# Nanobody designs against a bacterial DUF5615 domain-containing protein

Target sequence: MKFMIDRCAGRRLAAWLRNNGHDVLEAHALGPDPGDEALLERAAAEGRVFITLDKDYGELIFLHRVSHSGLIRLPDLTMSERIALVEKLIKDYRSQMELGCVITIQAGRVRTSSPTDYRHQANDNHK

Starting nanobody, numbered sequentially along the chain: QVQLQESGGGLVQPGGSLRLSCAASGTISDIYFLGWYRQAPGKERELVASINSGGSTSYAESVEGRFTISRDNVKNTLYLQMNSLKPEDTAMYYCRDILAGSWGQGTQVTVSS

Computed backbone of the complex, before any changes:
């Protein structure tokens, strides 16, 4: 798959993904920080799932409706835990990642939001 | 909220085997990301094996090929089969619900001649 790895998600995760046959662009390798929206838009333009620890990317997607090709927001884990989790998420959620879903951890559980779900949520106030 | 309790530790000779168990108070099939950790004296806890709800596994390089993590959703139990044990495997072993942060109490494994 194609990924973009946020500056704080770690170079060891990026290396592991490359060693497992994935196309990885590290945000760190892009030079001066262009800002969160620009990174997410570049990931979208290249069809890359964006991996981050930063909660602010959810706001960009759901409130500000910035274009994206999928997001994984990881909890604060050690690098070995992070690599092990990402390996399992790719195996279990590959189809959701290919659909451009947002994947998060909430209350110890994996949650997914598809582009149809957040478009529907933005237009529907019934609750 | 899920309580975890390890068992099966003990004293074993180098080259021997042990099977650790971790009993969960809740439904283990609801736990996406489970792991076994170990902590040797004076060292930090390290993840040695992990498994997701679908049965996909990962291992630390130091134990790969010797340790096997598994889960039994019917018995609500996580296992660690440890083969070809070495003195450097001596540690307190813990199971964990990694995403919720819950720990077990630990079980001691000692590998000594």

All structures and binding outcomes here are computer predictions rather than measurements.

## Design 1

What does F33→Y/L99→Q, in the binder's CDR1 and CDR3, do to the starting nanobody?

Result: Predicted binding is much weaker. In the parent, F33 rests against target A84, L85 and K88, and L99 against target L85, I105 and G108. The variant has no reliable pose. Both replacements bring polar groups to largely nonpolar contacts, but their effects cannot be separated here.

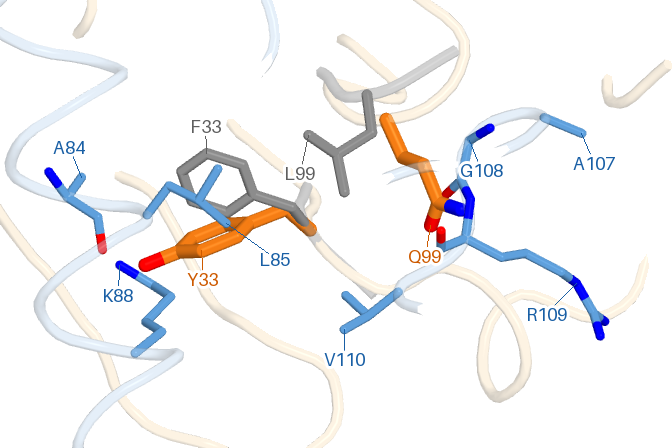
F33→Y/L99→Q overlaid on the parent's pose near target A84, L85, K88 and G108, with old side chains gray, new ones orange and target residues blue. In every panel, a dashed line is a polar contact in that particular model; a bond that most other predictions lack is treated as absent in the text.

## Design 2

How does F33→L alone compare with the starting nanobody?

Result: By the model, it is more likely to bind, and it becomes the parent. Leucine keeps the contacts with target L85 and K88 while giving up A84. A smaller, flexible hydrophobic group may fit here more comfortably than a ring.

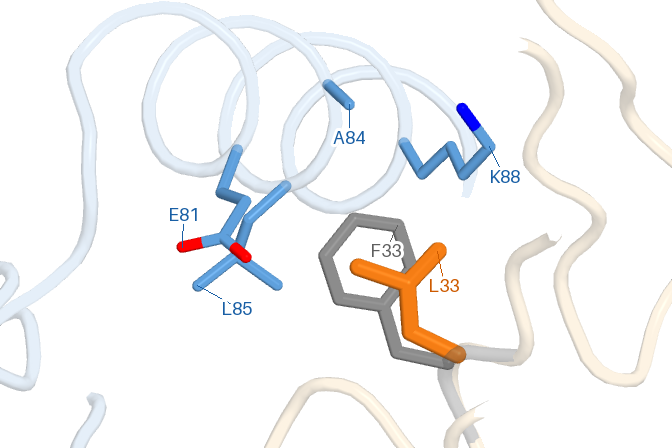
F33→L beside target E81, A84, L85 and K88.

## Design 3

What follows from L99→N in CDR3?

Result: Predicted binding weakens sharply. The parent's leucine lies against target L85, I105 and G108, whereas the variant cannot be placed with confidence. Asparagine has a similar shape, but burying its amide on this nonpolar patch probably costs favorable interactions with water.

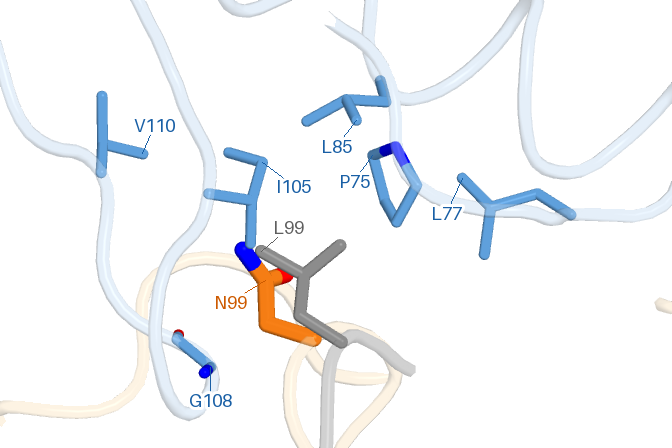
L99→N overlaid on the parent's pose near target L77, L85, I105 and G108.

## Design 4

How does the binder fare with L33→Y?

Result: The model finds it far less likely to bind. No dependable pose replaces leucine's packing against target L85 and K88. Since phenylalanine was accommodated here, tyrosine's hydroxyl may add too much length or polarity. This replacement could also help explain design 1.

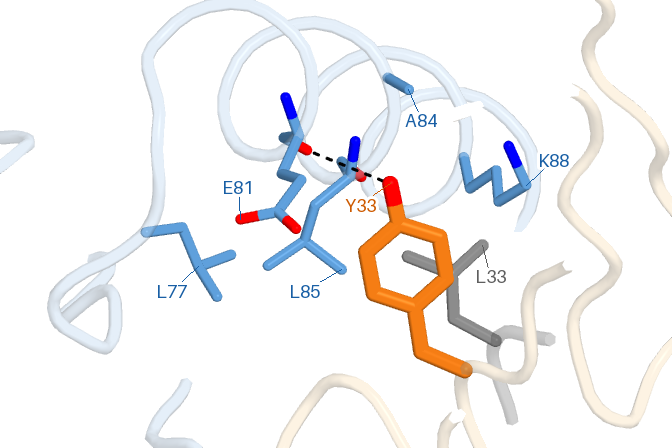
L33→Y with target E81, A84, L85 and K88.

## Design 5

What is the effect of L99→F, which keeps this CDR3 position hydrophobic?

Result: Predicted binding falls steeply, and the pose becomes uncertain. The patch that leucine occupies, formed by target L85, I105 and G108, may be too tight for a rigid ring. Together with design 3, this suggests that both shape and nonpolar character matter.

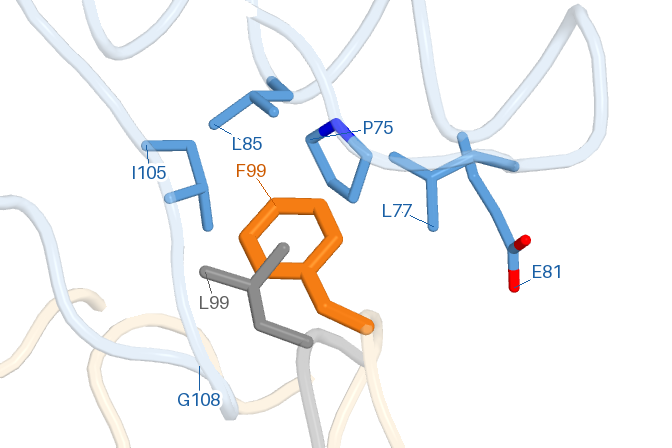
L99→F among target P75, L77, L85, I105 and G108.

## Design 6

What happens when L33→A shortens this CDR1 side chain?

Result: Binding is much less likely, by the model, which finds no convincing arrangement for the pair. A methyl group probably cannot reach target L85 and K88 as leucine does. Leucine's advantage over phenylalanine therefore does not mean that smaller is always better.

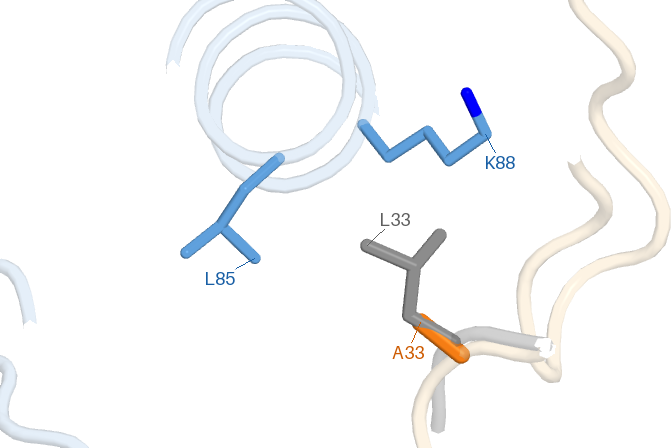
L33→A overlaid on the parent's pose beside target L85 and K88.

## Design 7

What does G54→R do in CDR2?

Result: Predicted binding is stronger, and this design, which retains L33, becomes the parent. Glycine makes no consistent contact with the target. Arginine lies against target D92 and forms a salt bridge with it, plausibly extending the interface to an acid that glycine leaves unused.

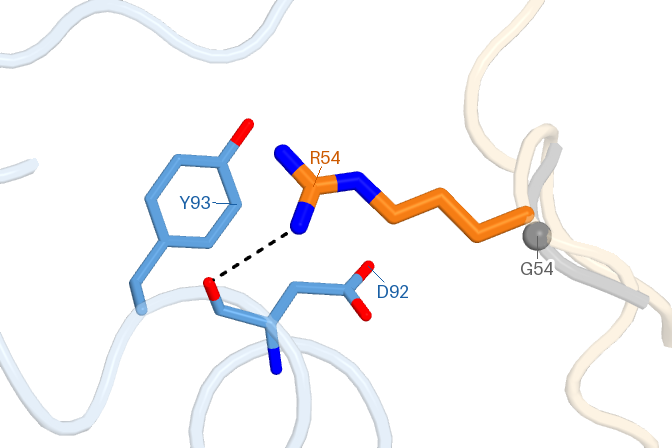
G54→R near target D92 and Y93.

## Design 8

How does arginine fare in CDR1, with L33→R?

Result: This variant is far less likely to bind, according to the model. Its pose is unreliable, whereas the parent's leucine meets target L85 and K88. A long, positive side chain probably suits neither the nonpolar L85 nor the positive K88.

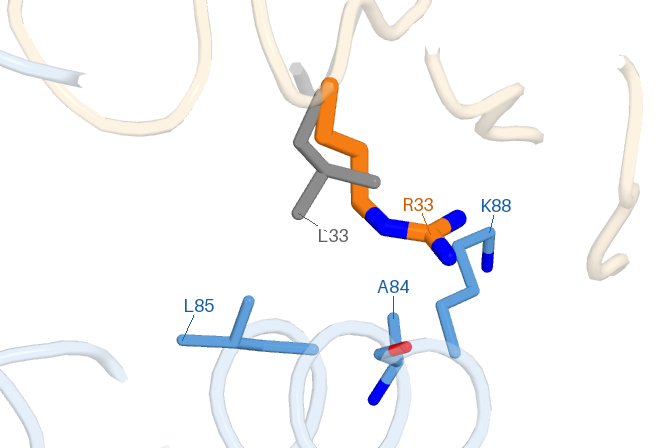
L33→R overlaid on the parent's pose near target A84, L85 and K88.

## Design 9

What changes with R54→H in CDR2?

Result: Predicted binding is about the same, so the parent keeps R54. Histidine still rests against target D92, exchanging the salt bridge for a hydrogen bond. Reaching D92 with a polar group may matter more than carrying a full charge.

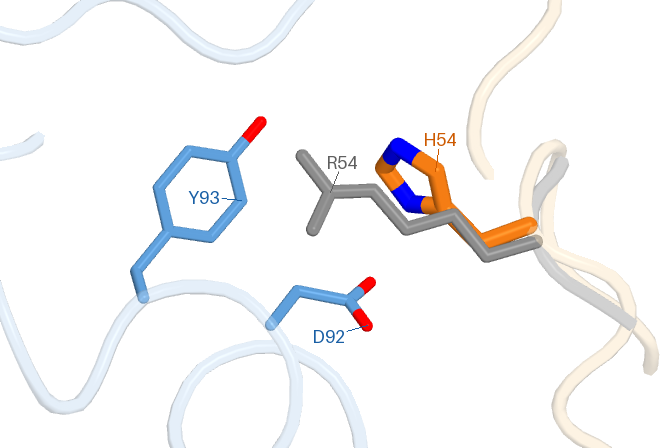
R54→H near target D92 and Y93.

## Design 10

What does Y32→M in CDR1 mean for the complex?

Result: The model predicts much weaker binding and no trustworthy pose. The parent's tyrosine contacts target L85, L89, Y93 and V110, and hydrogen-bonds to target D92 and the backbone of K88. Methionine offers neither a broad ring nor a hydroxyl, so it probably cannot fill this double role.

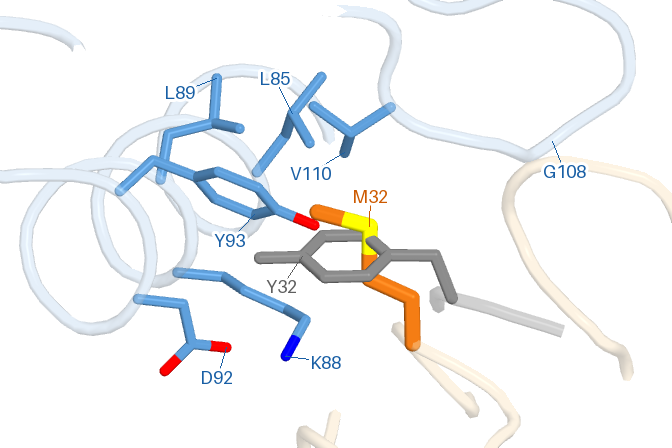
Y32→M surrounded by target L85, K88, L89, D92, Y93 and V110.

## Design 11

How does R96→F, at the base of CDR3, affect the binder?

Result: It becomes much less likely to bind, by the model. The parent's R96 forms a salt bridge with target E81, and the variant's position is uncertain. Phenylalanine cannot pair with a carboxylate, which may leave E81 poorly compensated at the interface.

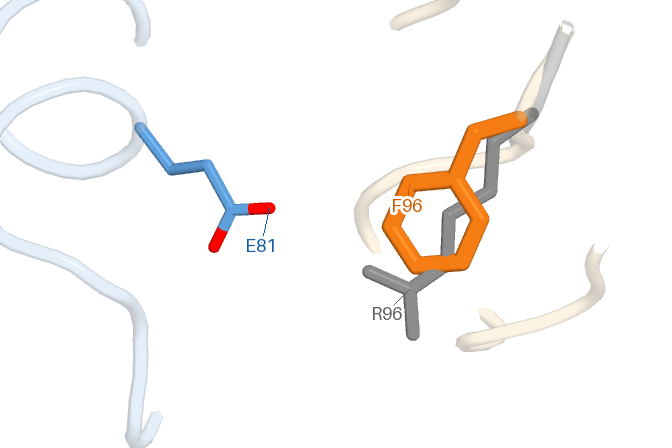
R96→F overlaid on the parent's pose beside target E81.

## Design 12

What comes of T57→Q in CDR2?

Result: Predicted binding is essentially unchanged, and T57 stays. Both side chains only graze target K88, so this position seems to contribute little directly.

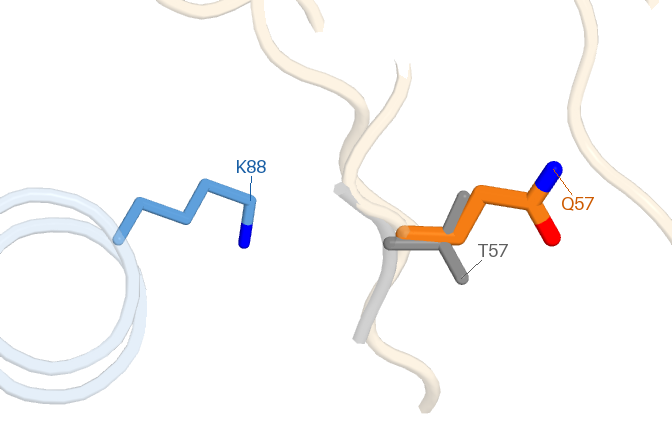
T57→Q near target K88.

## Design 13

What happens when D30→T removes a negative charge from CDR1?

Result: The model rates it about as likely to bind as the parent, which is kept. In this parent, D30 only brushes target R109, while the threonine variant makes a backbone hydrogen bond to it. The charge appears dispensable.

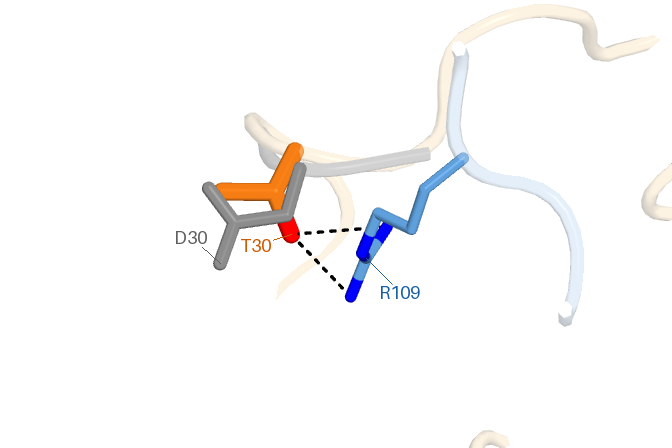
D30→T beside target R109.

## Design 14

How does the CDR2 pair N52→D/S56→N perform?

Result: Binding is predicted to be stronger, and both replacements join L33 and R54 in the new parent. Binder S56 hardly reaches target K88 and K91, but N56 rests against K91 and hydrogen-bonds to target D92. Binder D52 keeps its contact with K88, although it trades a hydrogen bond to D92 for a nearby like charge. The positive K88 may offset that repulsion. Neither replacement is tested alone, so the credit belongs to the pair.

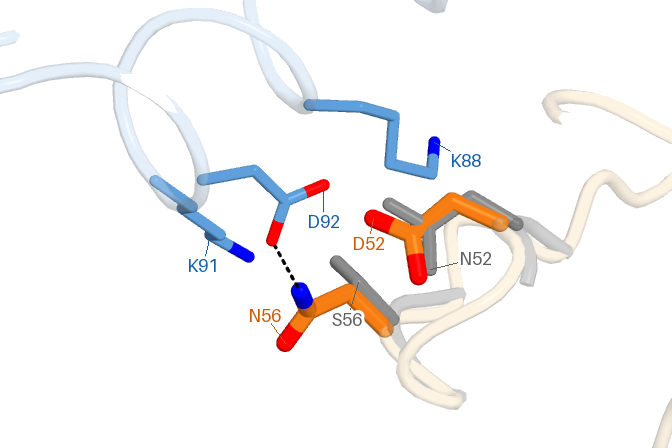
N52→D/S56→N with target K88, K91 and D92.

## Design 15

What does lengthening the CDR1 acid with D30→E do?

Result: Predicted binding holds roughly level, and D30 stays. In the current parent, aspartate lies against target R109 and forms a salt bridge, while glutamate makes only glancing contact. As in design 13, this pairing seems to matter little.

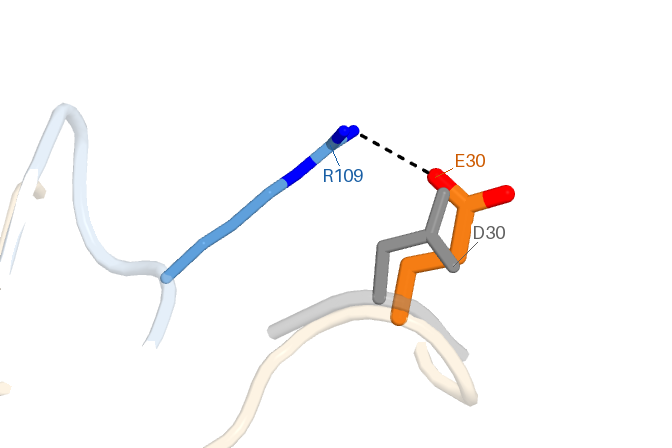
D30→E beside target R109.

## Design 16

What follows from D52→N/S58→T in CDR2?

Result: The design is far less likely to bind, by the model. Binder N52 regains its hydrogen bond to target D92, and T58 bonds to target E87 as well as the K88 that serine already reaches. Elsewhere, binder R54 loses a hydrogen bond to the target's D92 backbone, N56 loses its packing on target K91, and L99 loses target L77. These losses may outweigh the local gains, but neither replacement can be singled out.

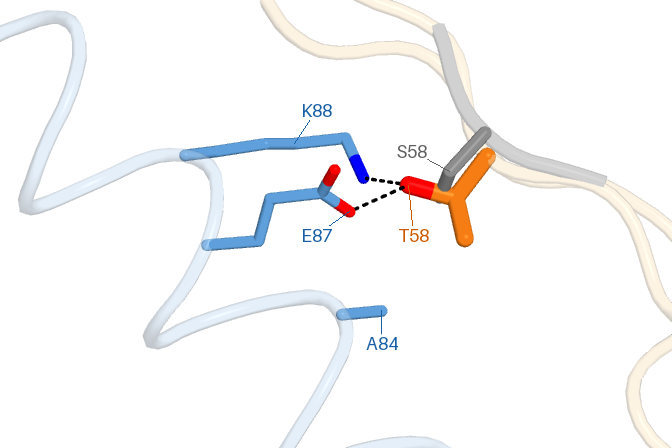
The S58→T replacement near target A84, E87 and K88.

## Design 17

How does R96→F fare now that the parent carries D52 and N56?

Result: Once again, predicted binding is much weaker. Phenylalanine makes only marginal contact with target E81, the salt bridge is gone, and binder L99 no longer rests on target L77. The same outcome in two parents supports a need for a charged partner for E81.

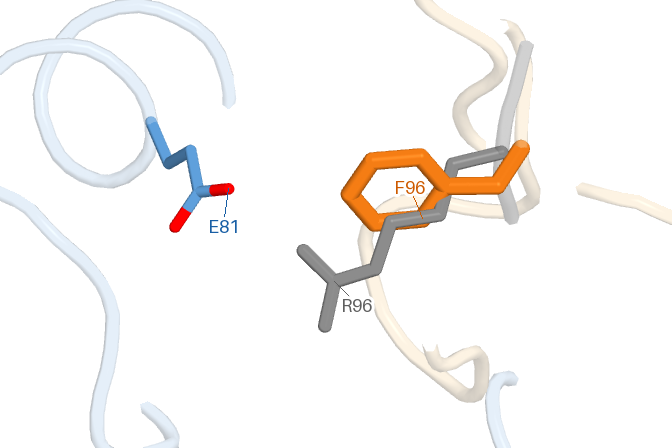
R96→F beside target E81.

## Design 18

What is the effect of L99→Y/A100→T in CDR3?

Result: The model makes binding far less likely and yields no reliable pose. The parent's L99 sits among target L77, L85, I105 and G108, while A100 skims target A107 and G108. Tyrosine may be too bulky, as phenylalanine seems to be, though threonine could also contribute.

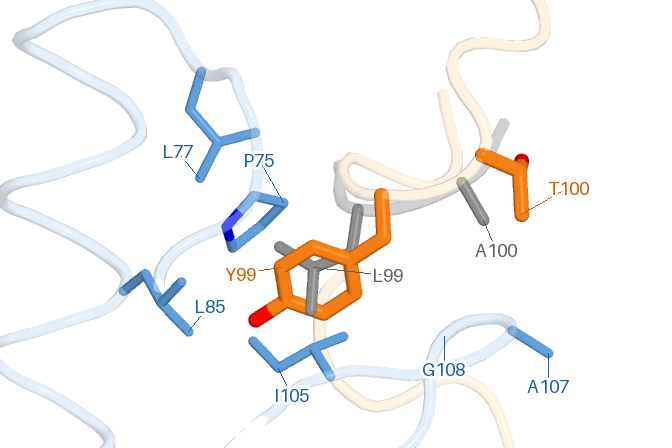
L99→Y/A100→T near target L77, L85, I105, A107 and G108.

## The resulting nanobody

Design 14 is the best overall, carrying F33→L/N52→D/G54→R/S56→N. Its modelled interface is confident, and its predicted binding is much stronger than that of the starting nanobody.

Final sequence: QVQLQESGGGLVQPGGSLRLSCAASGTISDIYLLGWYRQAPGKERELVASIDSRGNTSYAESVEGRFTISRDNVKNTLYLQMNSLKPEDTAMYYCRDILAGSWGQGTQVTVSS

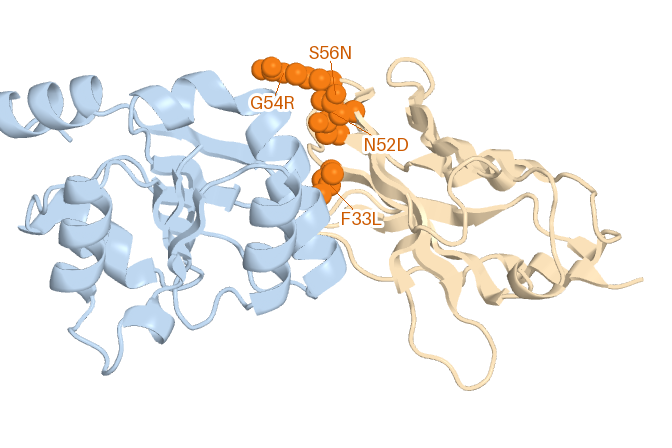
The whole final complex, with the target pale blue, the binder pale orange and side chains that differ from the start as orange spheres.

## What this target wants from a binder

The predictions favor a closely fitted hydrophobic core around target L85. Binder position 32 suits tyrosine, which combines broad packing with hydrogen bonds, and positions 33 and 99 suit leucine. They also favor arginine at binder position 96 opposite target E81, which binder Y37, L47 and I98 contact too, although those three are never varied.

Along target K88, K91 and D92, the model prefers polar CDR2 side chains: arginine or histidine at 54, and D52 together with N56, with S58 retained. Binder positions 30 and 57 tolerate the polar alternatives tried.

The predictions argue against alanine, arginine or tyrosine at 33, amides or aromatic rings at 99, methionine at 32, phenylalanine at 96, and the combination D52→N/S58→T. An added hydrogen bond is best judged by what happens across the whole interface.